# Designing a minibinder against a ketosteroid isomerase-related protein

The target is a bacterial ketosteroid isomerase-related protein.

Target sequence: MTTTSTDSPNVKLAKEYFVRADAQRPDLLELFHPEFEMYFPKLGFAHGPGAFMEMASGFAGEMASINHDFENYLFIENGSHVVAEGTSSGAMTDGRTWKAGETPGGRFCNVFQIKDGLIKSVHVYLDPDYVGDDEARFRWGREGRSW

Starting binder sequence: MLALWRVIVRAFVGARDPEEFDRRLERGLRELAREGVTFTEEEREFLEREREVIREFLRVRVEAAR

Predicted structure:
């Protein structure tokens, strides 16, 4: 665990979510409230703590690894909500990769809701095209982009 | 609902396959029953949904490891 003593309990919980999720730990489910809800682009809303497992199973054929190095993420907390914004790094099973700060994929914003000390929801906002298969559709003539 | 969820999660964590998960789940549910805990219809529906999802996850993981 890489949280600091100055983080609030809710921020610590959000960070622990990344630690356990990146490591594919089954005890990630210990962090979830039974009313758990997840939103993920293209997949929509799913209800129940098992919704995360369903989505993870869907990714297993395509994604080999993902890492959220949250040391440089933006964390915003208001009441029972934590927003985490940053960029992930990882690899697809076909060998293609994306790398935080160096390539376009992986930038995300998560909105966590906490209830009874547990994660009641994770709404994920990102472009799920981590390795840029759709880039040709979105040409706006820029070079020198940063990530 | 929290008590039921805790039993489900403890059954899942450490289970290597769907049959082990079922055995651990049954044990935890029997312990709750001995304590006099009964479930509403909503809780029974929750149990069946989460059990099915977890069993499928474990099944896929076992198959991928072959």
């Amino acid at each position: 665990m890489t949280t600091t003593s100055t983080d609030s309990p809710n921020v610590k919980l959000a960070k622990e979510y990344f630690v356990r999720a990146d490591a594919q730990r089954p005890d990630l489910l210990e962090l979830f409230h039974p009313e758990f809800e997840m939103y993920f682009p293209k997949l929509g809303f799913a209800h129940g703590p098992g919704a995360f497992m369903e989505m993870a199973s869907g990714f297993a054929g395509e994604m080999a690894s993902i890492n959220h190095d949250f040391e440089n993420y933006l964390f915003i907390e208001n009441g029972s909500h934590v927003v985490a914004e940053g960029t992930s790094s990882g690899a697809m099973t076909d060998g293609r990769t994306w790398k935080a700060g160096e390539t376009p994929g992986g930038r995300f914003c998560n909105v966590f809701q906490i209830k009874d000390g547990l994660i009641k929801s994770v709404h994920v906002y990102l472009d799920p095209d981590y390795v840029g298969d759709d880039e040709a559709r979105f040409r706006w003539g820029r070079e020198g982009r940063s990530w | 609902m929290l008590a039921l969820w805790r039993v489900i999660v403890r059954a899942f964590v450490g289970a290597r396959d769907p049959e082990e998960f079922d055995r651990r789940l049954e044990r935890g549910l029997r312990e709750l029953a001995r304590e006099g805990v009964t479930f509403t219809e909503e809780e029974r529906e929750f149990l069946e949904r989460e059990r099915e999802v977890i069993r499928e996850f474990l099944r896929v993981r076992v198959e991928a490891a072959r």

Every structure and binding outcome here comes from computation rather than measurement.

## Candidate 1: A3R/F12Y/A15S

Does A3R/F12Y/A15S sacrifice predicted binding strength against the starting binder, our initial reference?

Prediction: No, strength improves, and this candidate becomes the reference.

In the binder's first helix, Y12 rests against target P26, L29 and M53 as phenylalanine did, keeping the ring and adding a hydroxyl. Binder I54 also gains contact with target M53. Positions 3 and 15 stay off the interface, so tyrosine is the likeliest contributor, though its effect is not isolated.

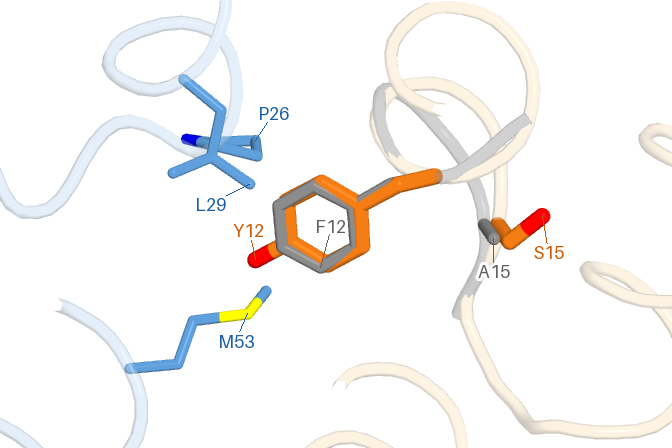
Binder replacements F12Y/A15S are shown with target P26, L29 and M53, with old side chains gray, new ones orange and target residues blue. Only one of the repeated predictions is pictured each time, with dashes for its possible hydrogen bonds; the text follows the consensus of the predictions, so the two can differ.

## Candidate 2: L2Y/V9K

Good or bad for predicted binding: L2Y/V9K?

Prediction: Bad, by a wide margin. The reference stays.

Binder L2 touches target P34. Tyrosine keeps that contact and adds hydrogen bonds to target H33 and D116, while binder K9 lies against target L29 and E30 as valine did. The contacts do not explain the loss, though a charged lysine may be a poor neighbor for the nonpolar L29.

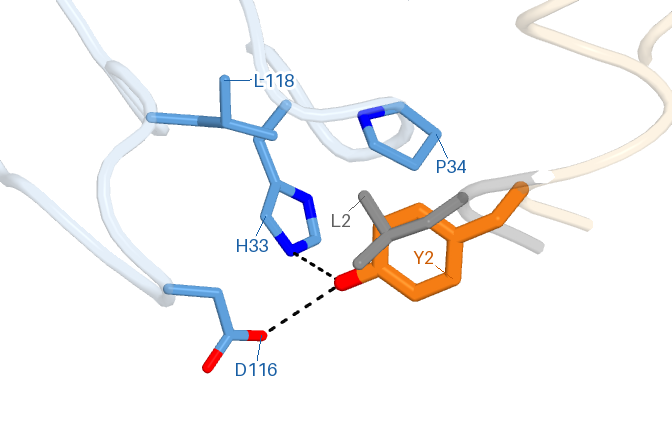
Binder L2Y is shown with target H33, P34, D116 and L118.

## Candidate 3: R27E/E43D/E50Q

What is the expected binding outcome of R27E/E43D/E50Q?

Prediction: Likely comparable to the reference, which is retained.

Binder positions 27 and 43 lie off the interface. In the third helix, binder Q50 gives up glutamate's packing against target G48 and P49 but keeps the hydrogen bond to the target's G50 backbone. That bond apparently needs no negative charge.

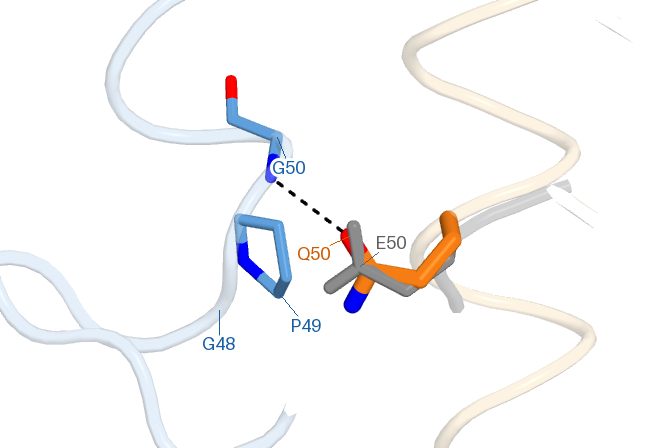
Binder E50Q is shown with target G48, P49 and G50.

## Candidate 4: Y12F/F46T/F57K

What does Y12F/F46T/F57K do to computed affinity for the target?

Prediction: Lowers it sharply, so the reference stands.

The binder can no longer be placed reliably, leaving its new contacts unknown. In the reference, binder F46 covers target P34 and P49, and binder F57 meets target M53. Small, polar threonine and charged lysine probably serve these nonpolar surfaces poorly, and position 12 loses its hydroxyl as well.

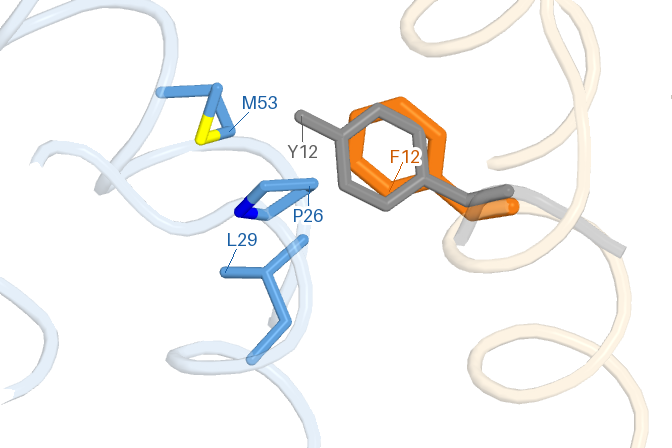
Binder Y12F is shown with target P26, L29 and M53.

## Candidate 5: L2Q/R6L/Y12F

Does L2Q/R6L/Y12F sacrifice modelled binding strength?

Prediction: Yes, a great deal. None of these replacements is kept.

Binder Q2 still touches target P34, F12 keeps tyrosine's partners, and position 6 remains off the interface. Binder I54 loses target M53. Such a small change in contacts hardly explains the drop, though a polar amide may suit the proline ring less well than leucine does.

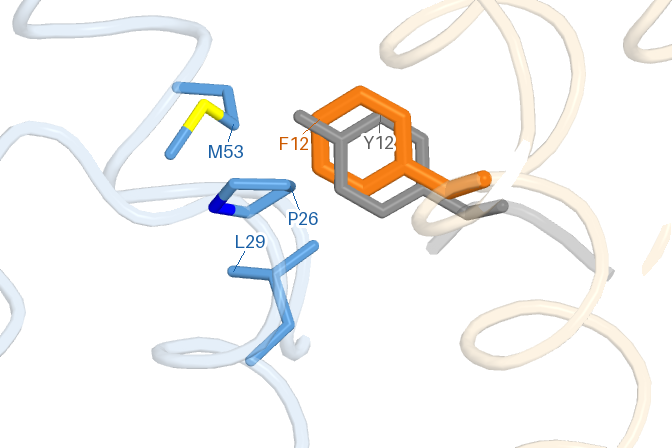
Binder Y12F is shown with target P26, L29 and M53.

## Candidate 6: E50Y/F57V

Is E50Y/F57V good or bad for predicted binding?

Prediction: Bad. The reference is unchanged.

Binder Y50 retains the hydrogen bond to target G50, with its packing shifted from G48 and P49 to P49 and G50. Binder V57 still reaches target M53. However, binder V53 loses target G50 and E54, and binder I54 loses target M53. The third helix seems to sit less snugly, despite new contacts from binder L2 to target H33 and D116.

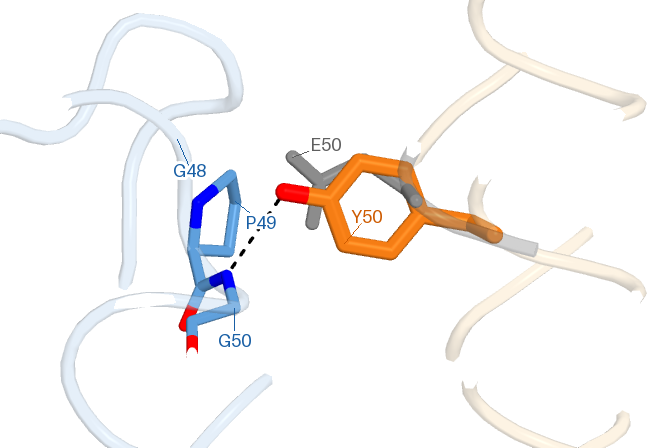
Binder E50Y is shown with target G48, P49 and G50.

## Candidate 7: Y12L/E52R

How is Y12L/E52R expected to bind relative to the reference?

Prediction: Binding is likely impaired, and the reference remains.

Binder L12 touches only target L29, giving up P26 and M53, and binder I54 also loses target M53. Position 52 is off the interface with either charge. Leucine is nonpolar but probably too short to span the patch that tyrosine covers.

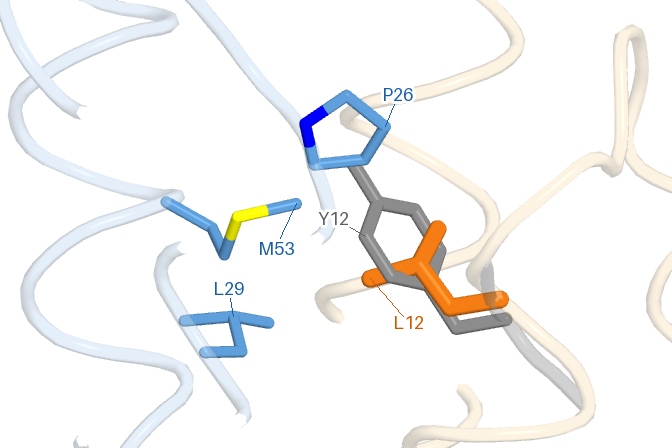
Binder Y12L is shown with target P26, L29 and M53.

## Candidate 8: L2N/R49W

What does L2N/R49W do to predicted affinity?

Prediction: Lowers it greatly. Both replacements are dropped.

Binder N2 only grazes target P34, where leucine sat firmly, and binder position 49 makes no lasting contact as arginine or tryptophan. Weaker nonpolar cover of the proline is a plausible cause, although tryptophan could also affect the binder itself.

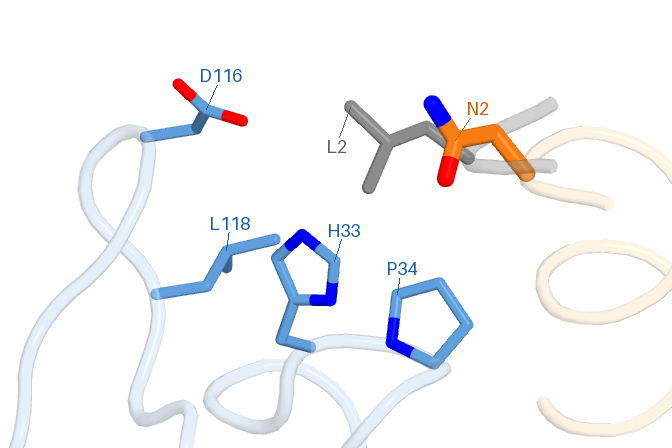
Binder L2N is shown with target H33, P34, D116 and L118.

## Candidate 9: L2S/Y12F/F46M

Does L2S/Y12F/F46M give up computed binding strength?

Prediction: Yes, much of it. The reference holds.

Binder S2 and F12 keep their predecessors' partners, but M46 leaves target P34 and merely brushes P49. Binder W5 shifts toward target H33, F36 and G48, losing L29 and its hydrogen bond to the F32 backbone. Binder V9 loses target E30. The larger side chains at binder 2 and 46 may help hold the tryptophan in place.

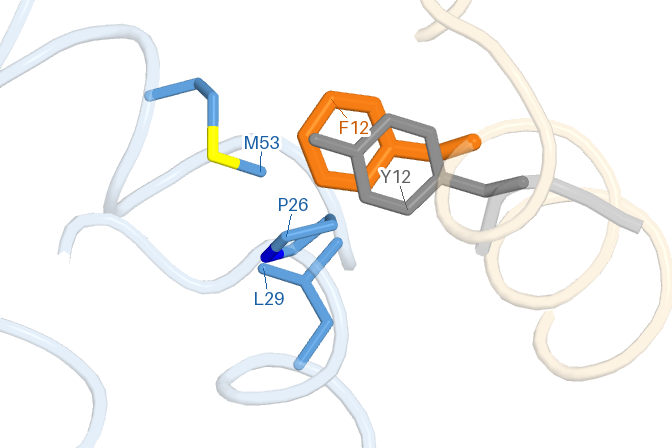
Binder Y12F is shown with target P26, L29 and M53.

## Candidate 10: W5Y/E50D/F57L

Good or bad for modelled binding: W5Y/E50D/F57L?

Prediction: Very bad, so nothing is carried forward.

No dependable bound arrangement emerges. In the reference, binder W5 lies among target L29, P34 and P49 and hydrogen-bonds to the F32 backbone. Tyrosine has a smaller ring and a differently placed donor, so it may not do both jobs. The shorter D50 and the ringless L57 could also weaken the binder's hold on target G50 and M53.

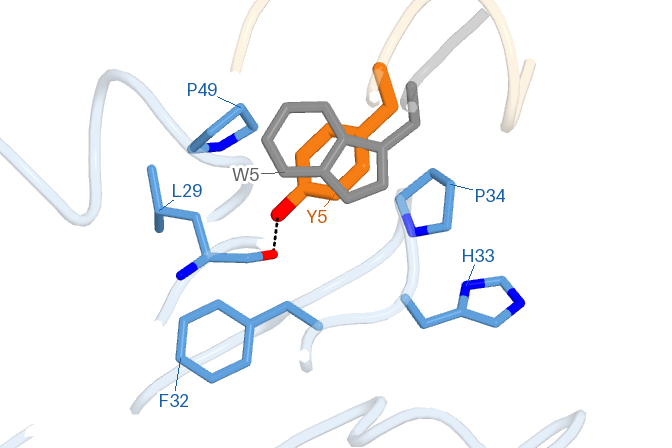
Binder W5Y is shown with target L29, F32, H33, P34 and P49.

## Candidate 11: L2Y/Y12V/E50H

What binding outcome is expected for L2Y/Y12V/E50H?

Prediction: Likely impaired relative to the reference, which stays.

Binder Y2 again hydrogen-bonds to target H33 and D116. Binder H50 keeps target P49 and the G50 bond but loses G48. Binder V12, like leucine earlier, reaches only target L29, and binder I54 loses target M53. New contacts from binder V13, V53 and R61, to target E30, M53 and P26 respectively, apparently fail to make up for the missing ring.

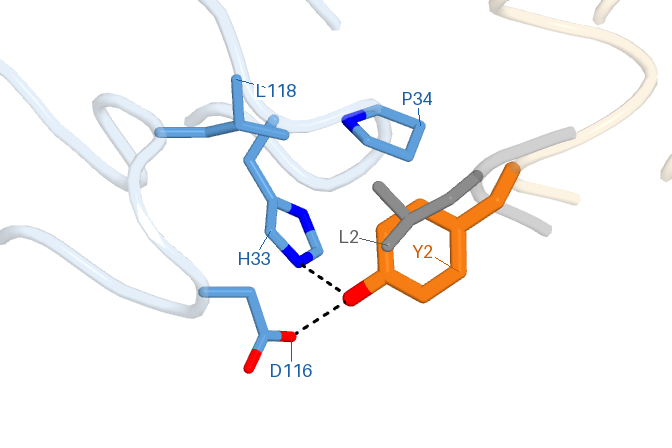
Binder L2Y is shown with target H33, P34, D116 and L118.

## Candidate 12: T38V/E50Q/V53A

What does T38V/E50Q/V53A do to predicted affinity for the target?

Prediction: Raises it, making this candidate the reference.

Binder Q50 again keeps only the hydrogen bond to target G50. Binder A53 touches that glycine but no longer target E54. Binder F57 gains target A56, while binder I54 loses its firm contact with target M53. Loop position 38 stays off the interface.

Glycine has no side chain, so a small alanine opposite it may let the helix settle closer. E50Q brought no gain in its earlier combination, which points toward V53A or T38V without separating them.

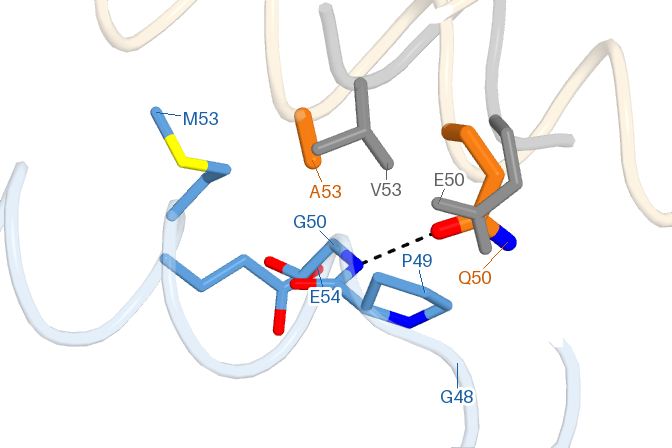
Binder E50Q/V53A is shown with target G48, P49, G50, M53 and E54.

## Candidate 13: F46Y/A53F/I54R

Does F46Y/A53F/I54R sacrifice expected binding strength?

Prediction: Yes, heavily. The reference is retained.

The binder's position becomes uncertain, so only the old contacts can guide us. Binder F53 probably crowds target G50, where alanine fitted. Binder R54 puts a charge where isoleucine skimmed the nonpolar target L29 and M53, and Y46 adds a hydroxyl to the ring that covered target P34 and P49. Any of these could contribute.

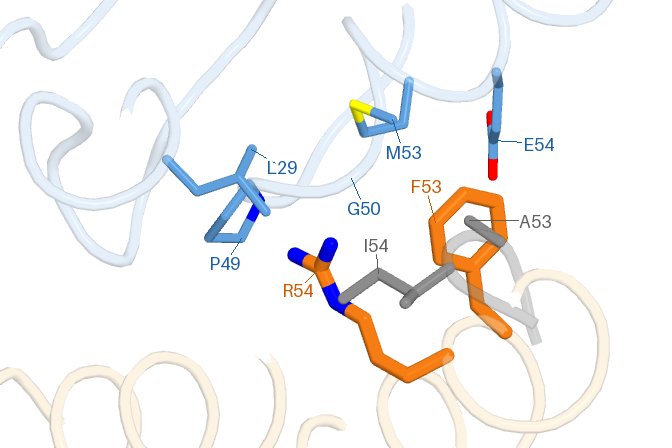
Binder A53F/I54R is shown with target L29, P49, G50, M53 and E54.

## Candidate 14: R16S/R61M

Is R16S/R61M good or bad for computed binding?

Prediction: Good. This candidate becomes the reference.

Neither binder arginine had a lasting target contact. S16, in a loop, has none either, and M61, in the third helix, only brushes target A60. These contacts explain little. Removing positive charge or subtly changing the binder's shape may matter.

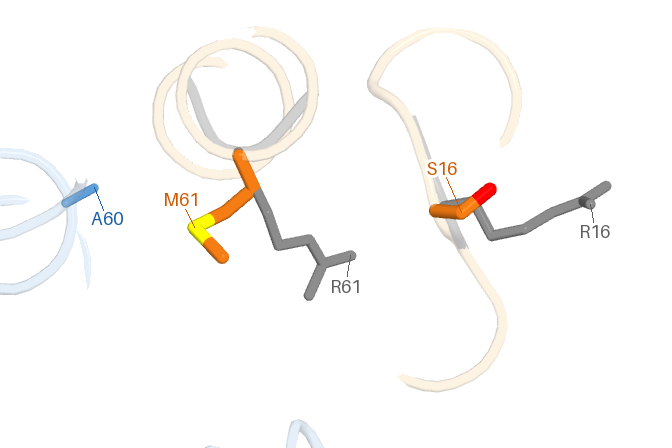
Binder R16S/R61M is shown with target A60.

## Candidate 15: Q50E/A53V/F57M

What is the expected binding outcome of Q50E/A53V/F57M?

Prediction: Likely much impaired relative to the reference, which stands.

Binder E50 regains target G48 and keeps the G50 bond, while V53 regains target E54. However, binder M57 holds target M53 without reaching A56, and binder V13 loses its contact with target P26. Positions 50 and 53 return to residues that earlier references tolerated, which casts suspicion on losing the F57 ring, though undoing the earlier gain may also count.

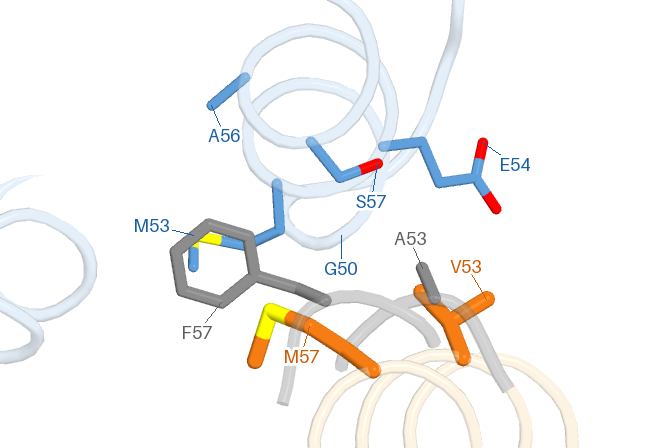
Binder A53V/F57M is shown with target G50, M53, E54, A56 and S57.

## Candidate 16: A53P/F57V

What does A53P/F57V do to modelled affinity?

Prediction: Lowers it steeply. Neither replacement is kept.

Binder P53 keeps target G50 and adds E54, but proline lacks the backbone hydrogen that a helix relies on and may distort it. Binder V57 retains target M53 and loses A56, probably through shorter reach. Binder V13 again loses target P26.

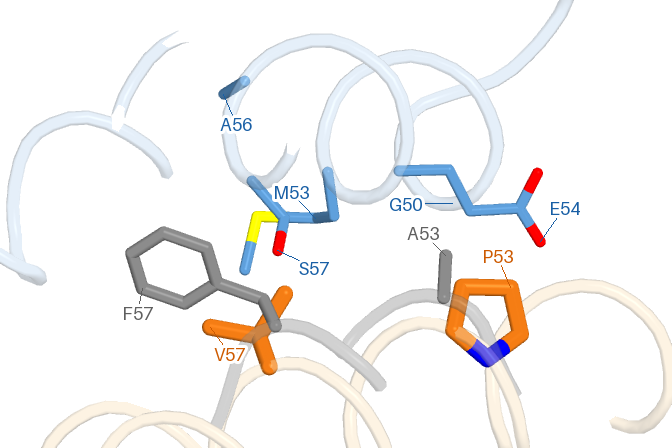
Binder A53P/F57V is shown with target G50, M53, E54, A56 and S57.

## Candidate 17: M1F/Y12W/V60I

Does M1F/Y12W/V60I sacrifice predicted binding strength?

Prediction: Yes, severely, and the reference stays.

No trustworthy placement is found. All three replacements enlarge binder residues that already touch the target: M1 at P34, Y12 at P26, L29 and M53, and V60 at A60. Tryptophan may overfill the space that tyrosine occupies, but the other two could share the blame.

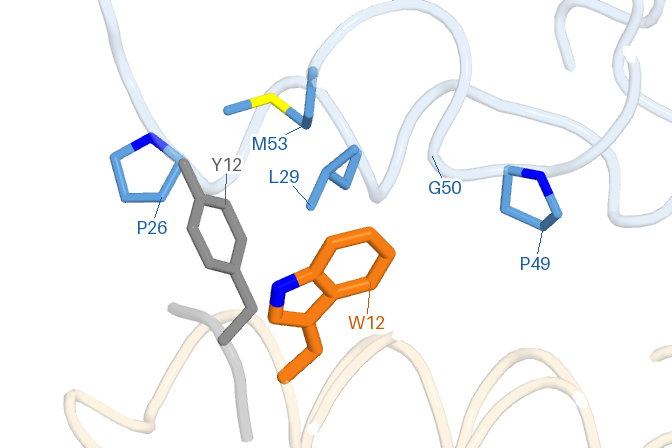
Binder Y12W is shown with target P26, L29, P49, G50 and M53.

## The final design

The best design overall is candidate 14, carrying A3R/F12Y/A15S/R16S/T38V/E50Q/V53A/R61M. It is predicted to bind far better than the starting binder, and its interface is modelled with confidence.

Final binder sequence: MLRLWRVIVRAYVGSSDPEEFDRRLERGLRELAREGVVFTEEEREFLERQREAIREFLRVMVEAAR

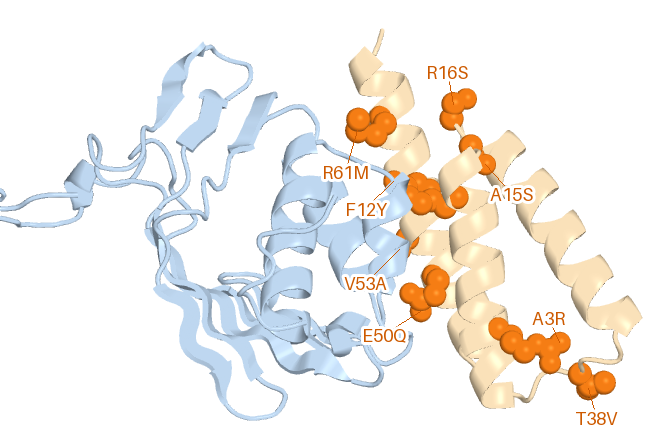
The final complex shows the target in pale blue, the binder in pale orange and side chains that differ from the start as orange spheres.

## What this target wants from a binder

The predictions favor a largely nonpolar face formed by the binder's first and third helices. Replacements always came in groups, so each preference is an inference.

Around target P34 and P49, they favor binder M1, L2, W5 and F46, with the tryptophan also reaching target L29 and bonding to the F32 backbone. Binder Y12 appears to be the best fit across target P26, L29 and M53, flanked by valines at 9 and 13. Along the third helix, the favored set is glutamine at 50 to bond with the target's G50 backbone, a small alanine at 53 facing that glycine, phenylalanine at 57 over target M53 and A56, and valine at 60 against target A60.

The predictions argue against exchanging the binder's aromatic residues at 5, 12, 46 and 57, putting polar side chains at 2, introducing charge at 9 or 54, and placing bulk or proline at 53. Extra hydrogen bonds alone are no guide: both candidates in which binder Y2 bonds to target H33 and D116 are predicted to bind less well than their reference.